# Minibinder design against a Bifidobacterium integrase core domain

A phenylalanine on a target helix, flanked by leucines and an arginine, marked the site studied here on an integrase core domain protein from Bifidobacterium. Every structure and outcome below was computed, and none rests on a binding measurement.

Target sequence: MERKFKASAPNRLHVADITYVRTADGRFDHTAFVTDAFARRIVGWACAAGMGAEEPPLQASERAIAWAAAHGGTDGLVHHSDHGVRHTGTVHATRVMEYGILPSTGTVGDSYDNAMAESVNGAYKTELVWRRKPFQDLRDLELATFRWVLWWNSKRLHRSLGHRTPQAVETEYYTNQAAQAASL

Starting 92-residue minibinder: DDEDIDEVVDELVEKLAEDPTGFLPYFSVFLDDPDAHRELARLHRRLRPRESTPGEFVRQAIDLLRRARRRPGSVSPLGDRLFDRLARRFRR

At the start, binder helices 1, 2 and 5 converged on that phenylalanine, target Phe146. Each variant was built on, and compared with, the current lead, initially the starting design. Residues belong to the binder unless assigned to the target.

Variant 1. With serine in place of Thr21 and leucine in place of Phe30 (helix 2), plus tyrosine in place of Leu78 (helix 5), the design ranked far worse. No reliable complex was predicted. Thr21 had made a backbone hydrogen bond to target His71, while Phe30 and Leu78 had both covered target Phe146. Reshaping that cover may have spoiled the fit, though no mutation was isolated.

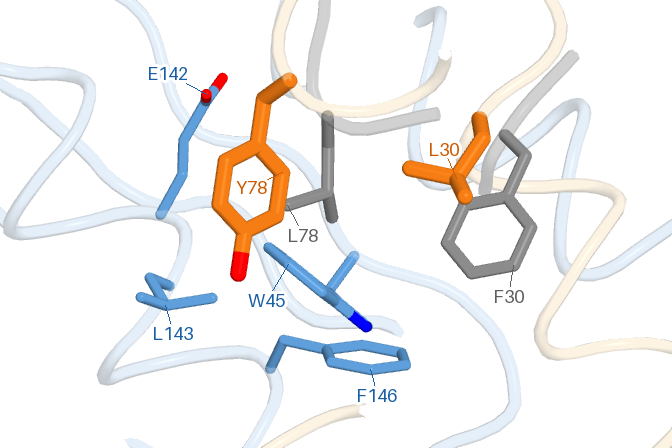
Tyr78 and Leu30 overlaid on the earlier pose near target Trp45, Leu143 and Phe146, with old side chains gray, new ones orange and target residues blue. Dashes in these pictures mark polar contacts in a single prediction; some don't hold up in repeat predictions, and the text doesn't count them.

Variant 2. Glutamine in place of Glu11 (helix 1) and aspartate in place of Leu31 (the loop after helix 2) underperformed badly in silico, leaving the pose uncertain. Glu11 had formed a salt bridge with target Arg147, which neutral glutamine cannot do. Leu31 had only grazed target Arg63. Either mutation could have been responsible.

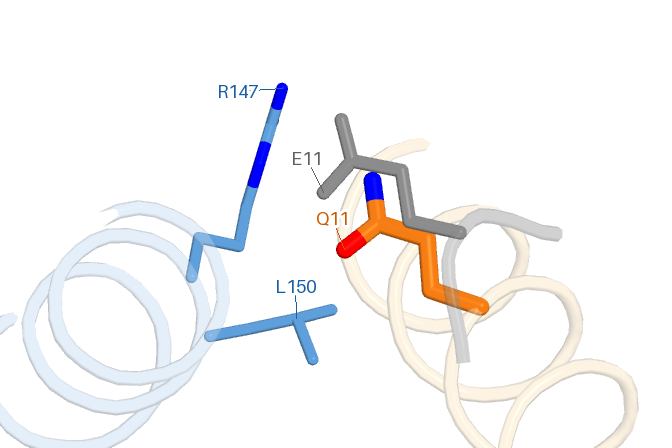
Glutamine in place of Glu11, with target Arg147 and Leu150.

Variant 3. Valine in place of Phe30, alone, ranked far worse and gave no dependable pose. Phe30 had rested against target Phe146. Valine is shorter and lacks a ring, so it probably left a gap in the hydrophobic center.

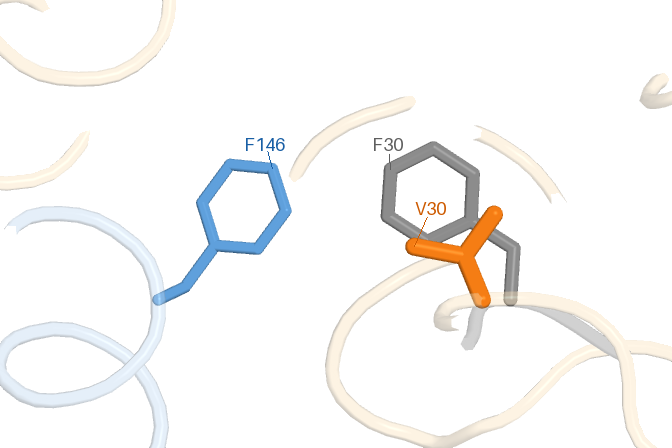
Valine in place of Phe30, with target Phe146.

Variant 4. Tryptophan in place of Glu11 underperformed by a wide margin, and the binder could not be placed with confidence. Glutamate had both lain along target Arg147 and paired with its charge. A bulky, neutral ring presumably suited that spot poorly.

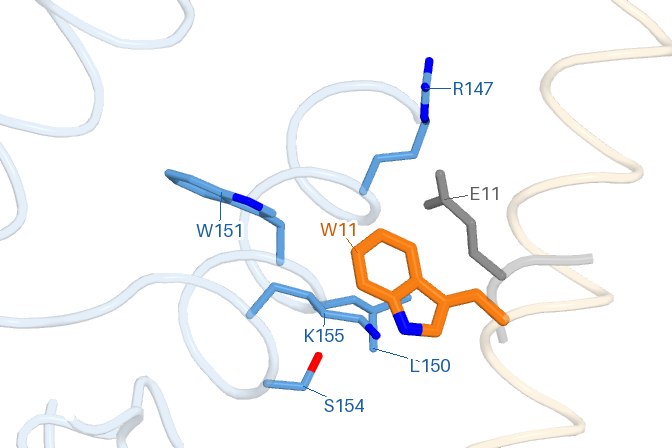
Tryptophan in place of Glu11, with target Arg147, Leu150 and Trp151.

Variant 5. Aspartate in place of Ser28 (helix 2), together with alanine in place of Leu31, ranked far worse. No credible pose emerged. Both original residues had merely brushed target Arg63, so their contacts did not explain the drop.

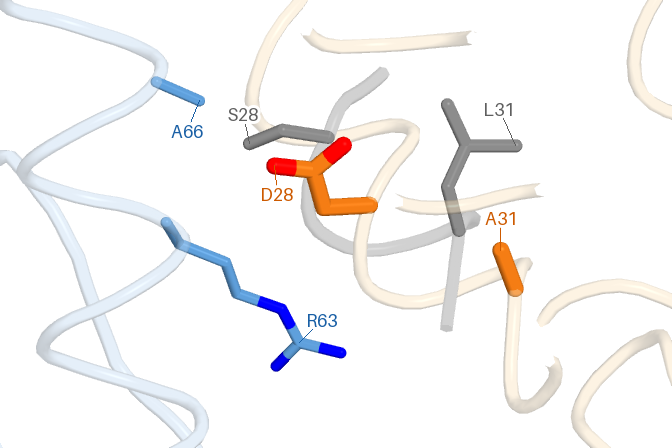
Aspartate in place of Ser28 and alanine in place of Leu31, with target Arg63 and Ala66.

Variant 6. Glutamate in place of Leu31 and leucine in place of Arg48 (the loop after helix 3) also ranked far worse, with no trustworthy pose. Arg48 had only skimmed target Ala70 and His71. Leu31 may have supported the binder's own fold, but it was never mutated alone.

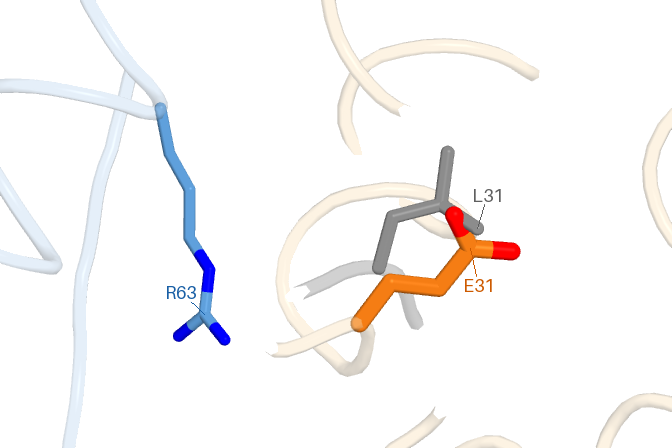
Glutamate in place of Leu31, overlaid on the earlier pose near target Arg63.

Variant 7. Glutamate in place of Lys15 (helix 1) and valine in place of Pro25 (helix 2) ranked better, and this became the current lead. Lys15 had sat near a like charge, target Lys155. Glu15 formed a salt bridge there and kept the hydrogen bond to target Ser154. Val25 retained proline's contact with target Trp67 and also reached target Val43. Elsewhere, Glu18 paired with target Lys155 and Asp19 with target Arg41, while Phe23 left target Leu150 and Ser154. Charge matching and fuller packing may both have helped.

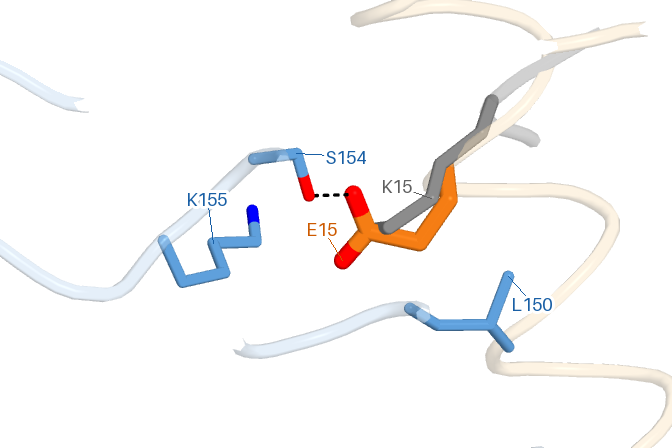
Glutamate in place of Lys15, with target Leu150, Ser154 and Lys155.

Variant 8. Lysine in place of each of Glu7 (helix 1), Leu78 and Leu82 (helix 5) underperformed severely, without a convincing pose. Glu7 had paired with target Arg147, and both leucines had packed against target Phe146. Positive charge beside an arginine and within a hydrophobic patch was likely unfavorable.

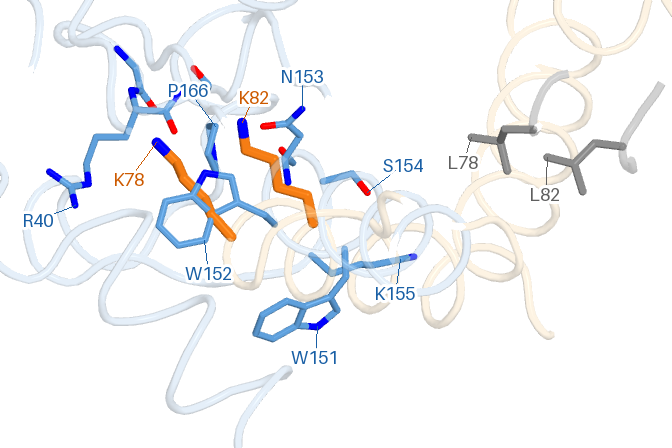
Lysines in place of Leu78 and Leu82, overlaid on the earlier pose, with target residues including Arg41, Trp151 and Lys155.

Variant 9. Valine in place of Ile5 (helix 1) left the ranking about level and was not kept. Either side chain made only glancing contact with target Leu143, which probably explains the tolerance. Arg45 lost its contact with target Ala70 at no evident cost.

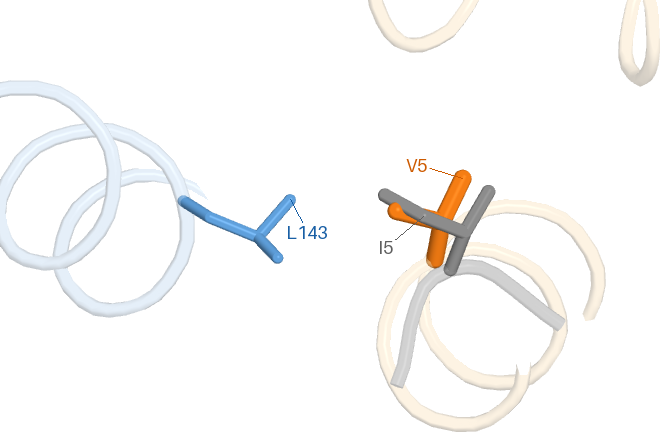
Valine in place of Ile5, with target Leu143.

Variant 10. Leucine in place of Glu11, alanine in place of Val29 (helix 2) and phenylalanine in place of His44 (helix 3) ranked worse. Leu11 traded the salt bridge with target Arg147 for packing on target Leu150. Ala29 still touched target Trp45 but lost target Arg63 and Phe146. Phe44 lay against target Ala70 and His71, without histidine's hydrogen bond. These losses plausibly added up, although a pose survived without Glu11.

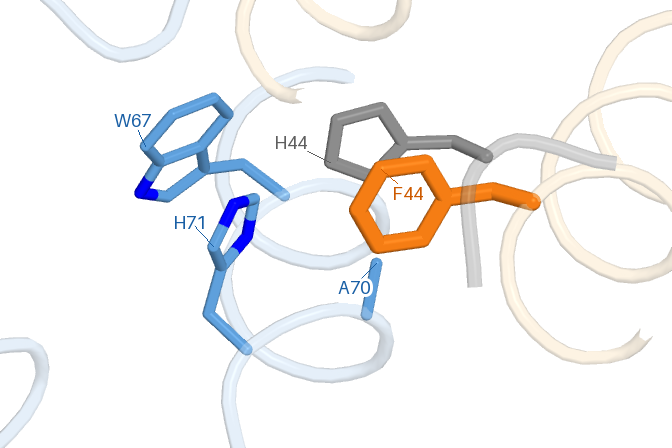
Phenylalanine in place of His44, with target Trp67, Ala70 and His71.

Variant 11. Proline in place of Val25, glutamate in place of Arg67 (helix 4) and aspartate in place of Val75 (the following loop) ranked far worse. The pose became unreliable. Val25 had packed against target Val43 and Trp67, but the starting design had accommodated proline there. The other positions had no stable target contact, so an effect on the binder's fold was possible.

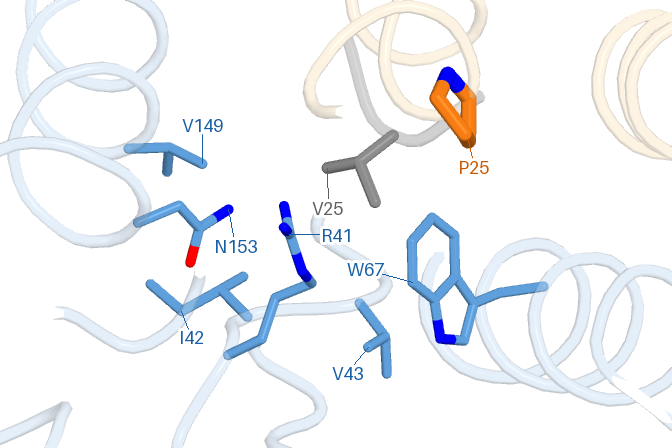
Proline in place of Val25, overlaid on the earlier pose near target Val43 and Trp67.

Variant 12. Isoleucine in place of Tyr26 (helix 2) underperformed heavily. Like tyrosine, it touched target Leu150, but Asp19 lost its salt bridge to target Arg41 and Glu15 its packing on target Leu150 and Lys155. New contacts formed around target Ala66, Ala70 and His71, suggesting that the binder had shifted without the long aromatic side chain.

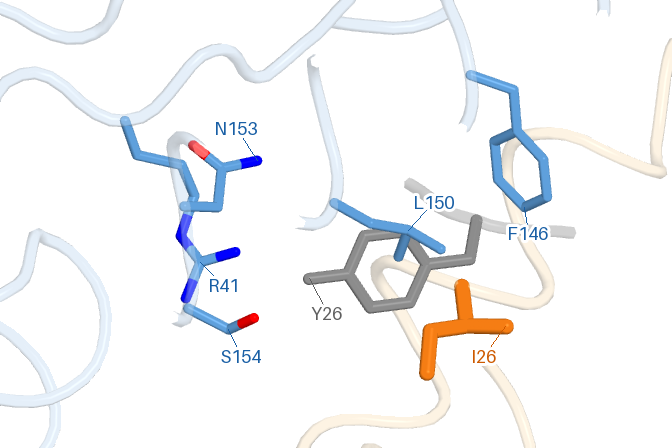
Isoleucine in place of Tyr26, with target Phe146, Leu150 and Asn153.

Variant 13. With threonine in place of Asp32 (the loop after helix 2) and glutamine in place of Pro77 (helix 5), the design ranked far worse and had no well-defined pose. In the current lead, Asp32 had lightly touched target Gln59 and Arg63, and Pro77 had made no lasting contact. Both residue types often shape helix ends, so local structure may have suffered.

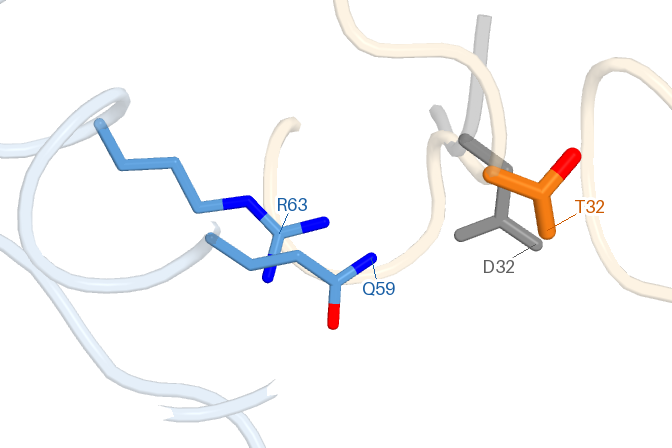
Threonine in place of Asp32, overlaid on the earlier pose near target Gln59 and Arg63.

Variant 14. Leucine in place of Glu15 and glutamine in place of Gly22 (helix 2) ranked about the same and were not carried forward. Leu15 packed against target Leu150 and Ser154 but gave up the salt bridge to target Lys155. Gln22, reaching farther than glycine, hydrogen-bonded to target Arg41 and touched target Gln167, while Asp19 lost both those partners. Gains and losses apparently balanced.

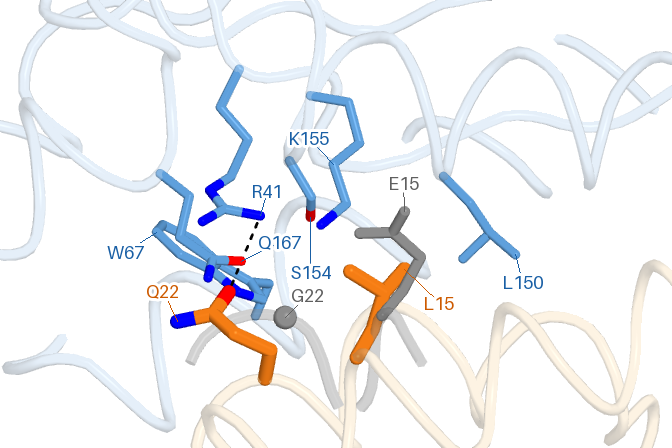
Leucine in place of Glu15 and glutamine in place of Gly22, with target Arg41, Leu150, Lys155 and Gln167.

Variant 15. Glutamate in place of His37 (helix 3) and histidine in place of Arg48 underperformed greatly, yielding no secure pose. His37 had leaned on target Arg63, whereas Arg48 had no consistent contact. Repulsion between Glu37 and nearby target Glu62 was one possible cause.

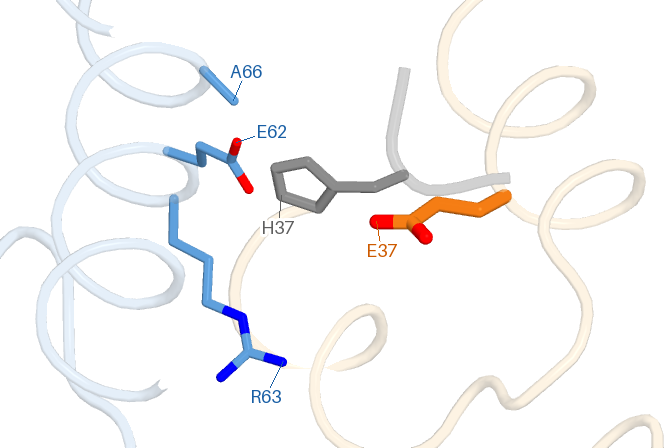
Glutamate in place of His37, with target Glu62, Arg63 and Ala66.

Variant 16. Alanine in place of Phe23 (helix 2) outperformed the current lead and replaced it. Neither side chain held a steady target contact. Arg50 gained packing on target Tyr174, while His44 lost its hydrogen bond to target His71. The contacts offered no clear explanation, though alanine's preference for helices may have helped.

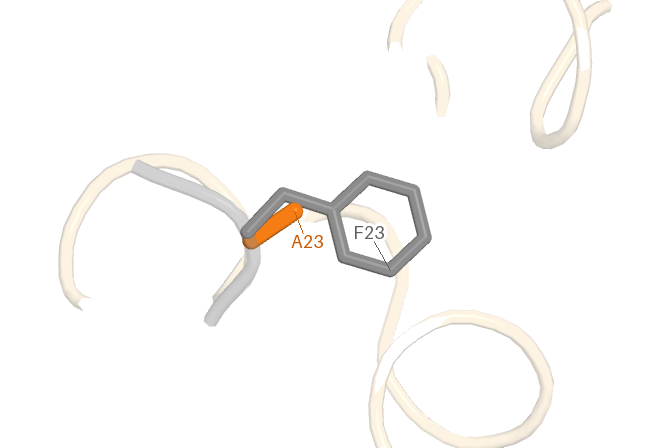
Alanine in place of Phe23, with no target residue close enough to draw.

Variant 17. Glutamate in place of Asp4 (helix 1), aspartate in place of Thr21 and glutamate in place of Arg81 (helix 5) ranked better, and all were carried forward. Arg81 had faced a like charge in target Arg139, with which Glu81 and the longer Glu4 now formed salt bridges. Glu4 also packed on target Leu143, and Asp21 turned a marginal contact with target His71 into a hydrogen bond. Together these seemingly outweighed placing Glu4 near target Asp140 and Asp21 near target Glu170.

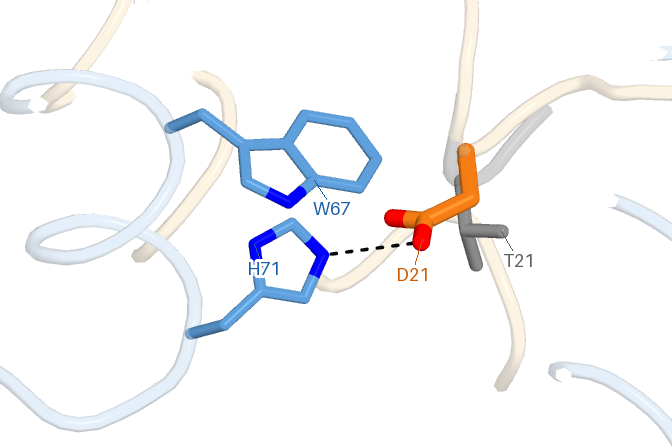
Aspartate in place of Thr21, with target Trp67 and His71.

Variant 18. Glutamate in place of Asp19 (the loop after helix 1) and proline in place of Leu24 (helix 2) ranked far worse. Glu19 kept the salt bridge to target Arg41 but approached the like charge of target Glu170. Pro24 lost leucine's packing on target Trp67, and Asp21 no longer hydrogen-bonded to target His71. Proline may have distorted helix 2, though the mutations were not separated.

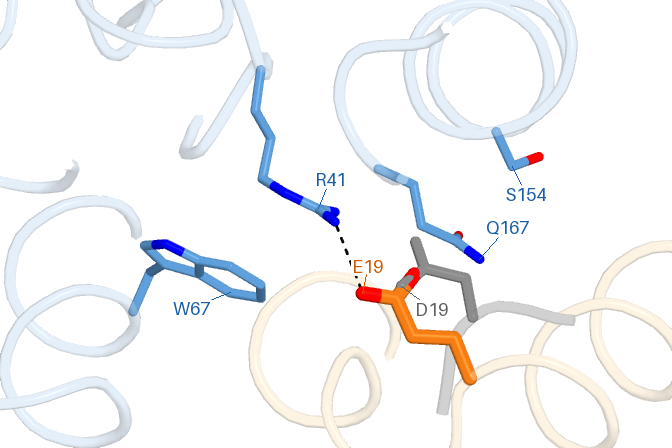
Glutamate in place of Asp19, with target Arg41, Trp67 and Gln167.

The best design overall was variant 17, which combined Glu4, Glu15, Asp21, Ala23, Val25 and Glu81. It ranked far better than the start, with a confidently predicted interface.

Final sequence: DDEEIDEVVDELVEELAEDPDGALVYFSVFLDDPDAHRELARLHRRLRPRESTPGEFVRQAIDLLRRARRRPGSVSPLGDELFDRLARRFRR

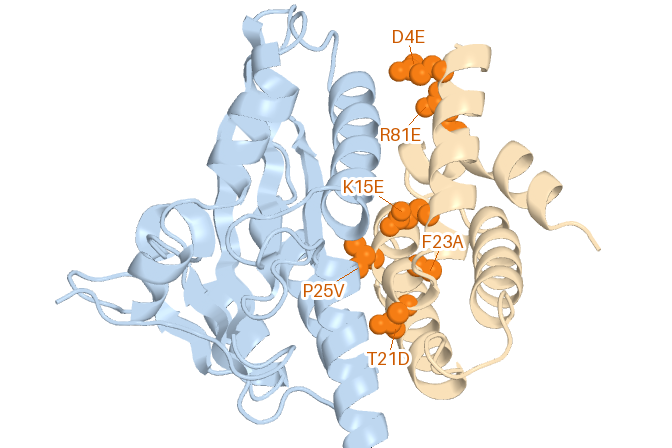
The final complex, with the target pale blue, the binder pale orange and side chains that differ from the start as orange spheres.

The predictions favored a hydrophobic center around target Phe146 and Leu150, built from binder Val8, Leu12, Tyr26, Val29, Phe30 and Leu78. Single mutations supported aromatic side chains at positions 26 and 30, and Tyr26 also hydrogen-bonded to target Asn153. Beside this center, nonpolar Leu24 and Val25 covered target Trp67.

Around the rim, they favored acids facing the target's basic residues: Glu4 and Glu81 at target Arg139, Glu7 and Glu11 at target Arg147, Glu14 and Glu18 at target Lys155, Asp19 at target Arg41, and Asp32 at target Arg63. Position 15 accommodated glutamate or, alongside Gln22, leucine, and alanine was preferred to phenylalanine at position 23.

They disfavored smaller aliphatic residues at positions 26 and 30 and tryptophan at 11. On the weaker evidence of combined mutations, they also argued against lysines in the hydrophobic center, proline at 24, and replacing Leu31 or Asp32. Acids were no general remedy, since variants adding them at 28, 31 or 37 all ranked far worse.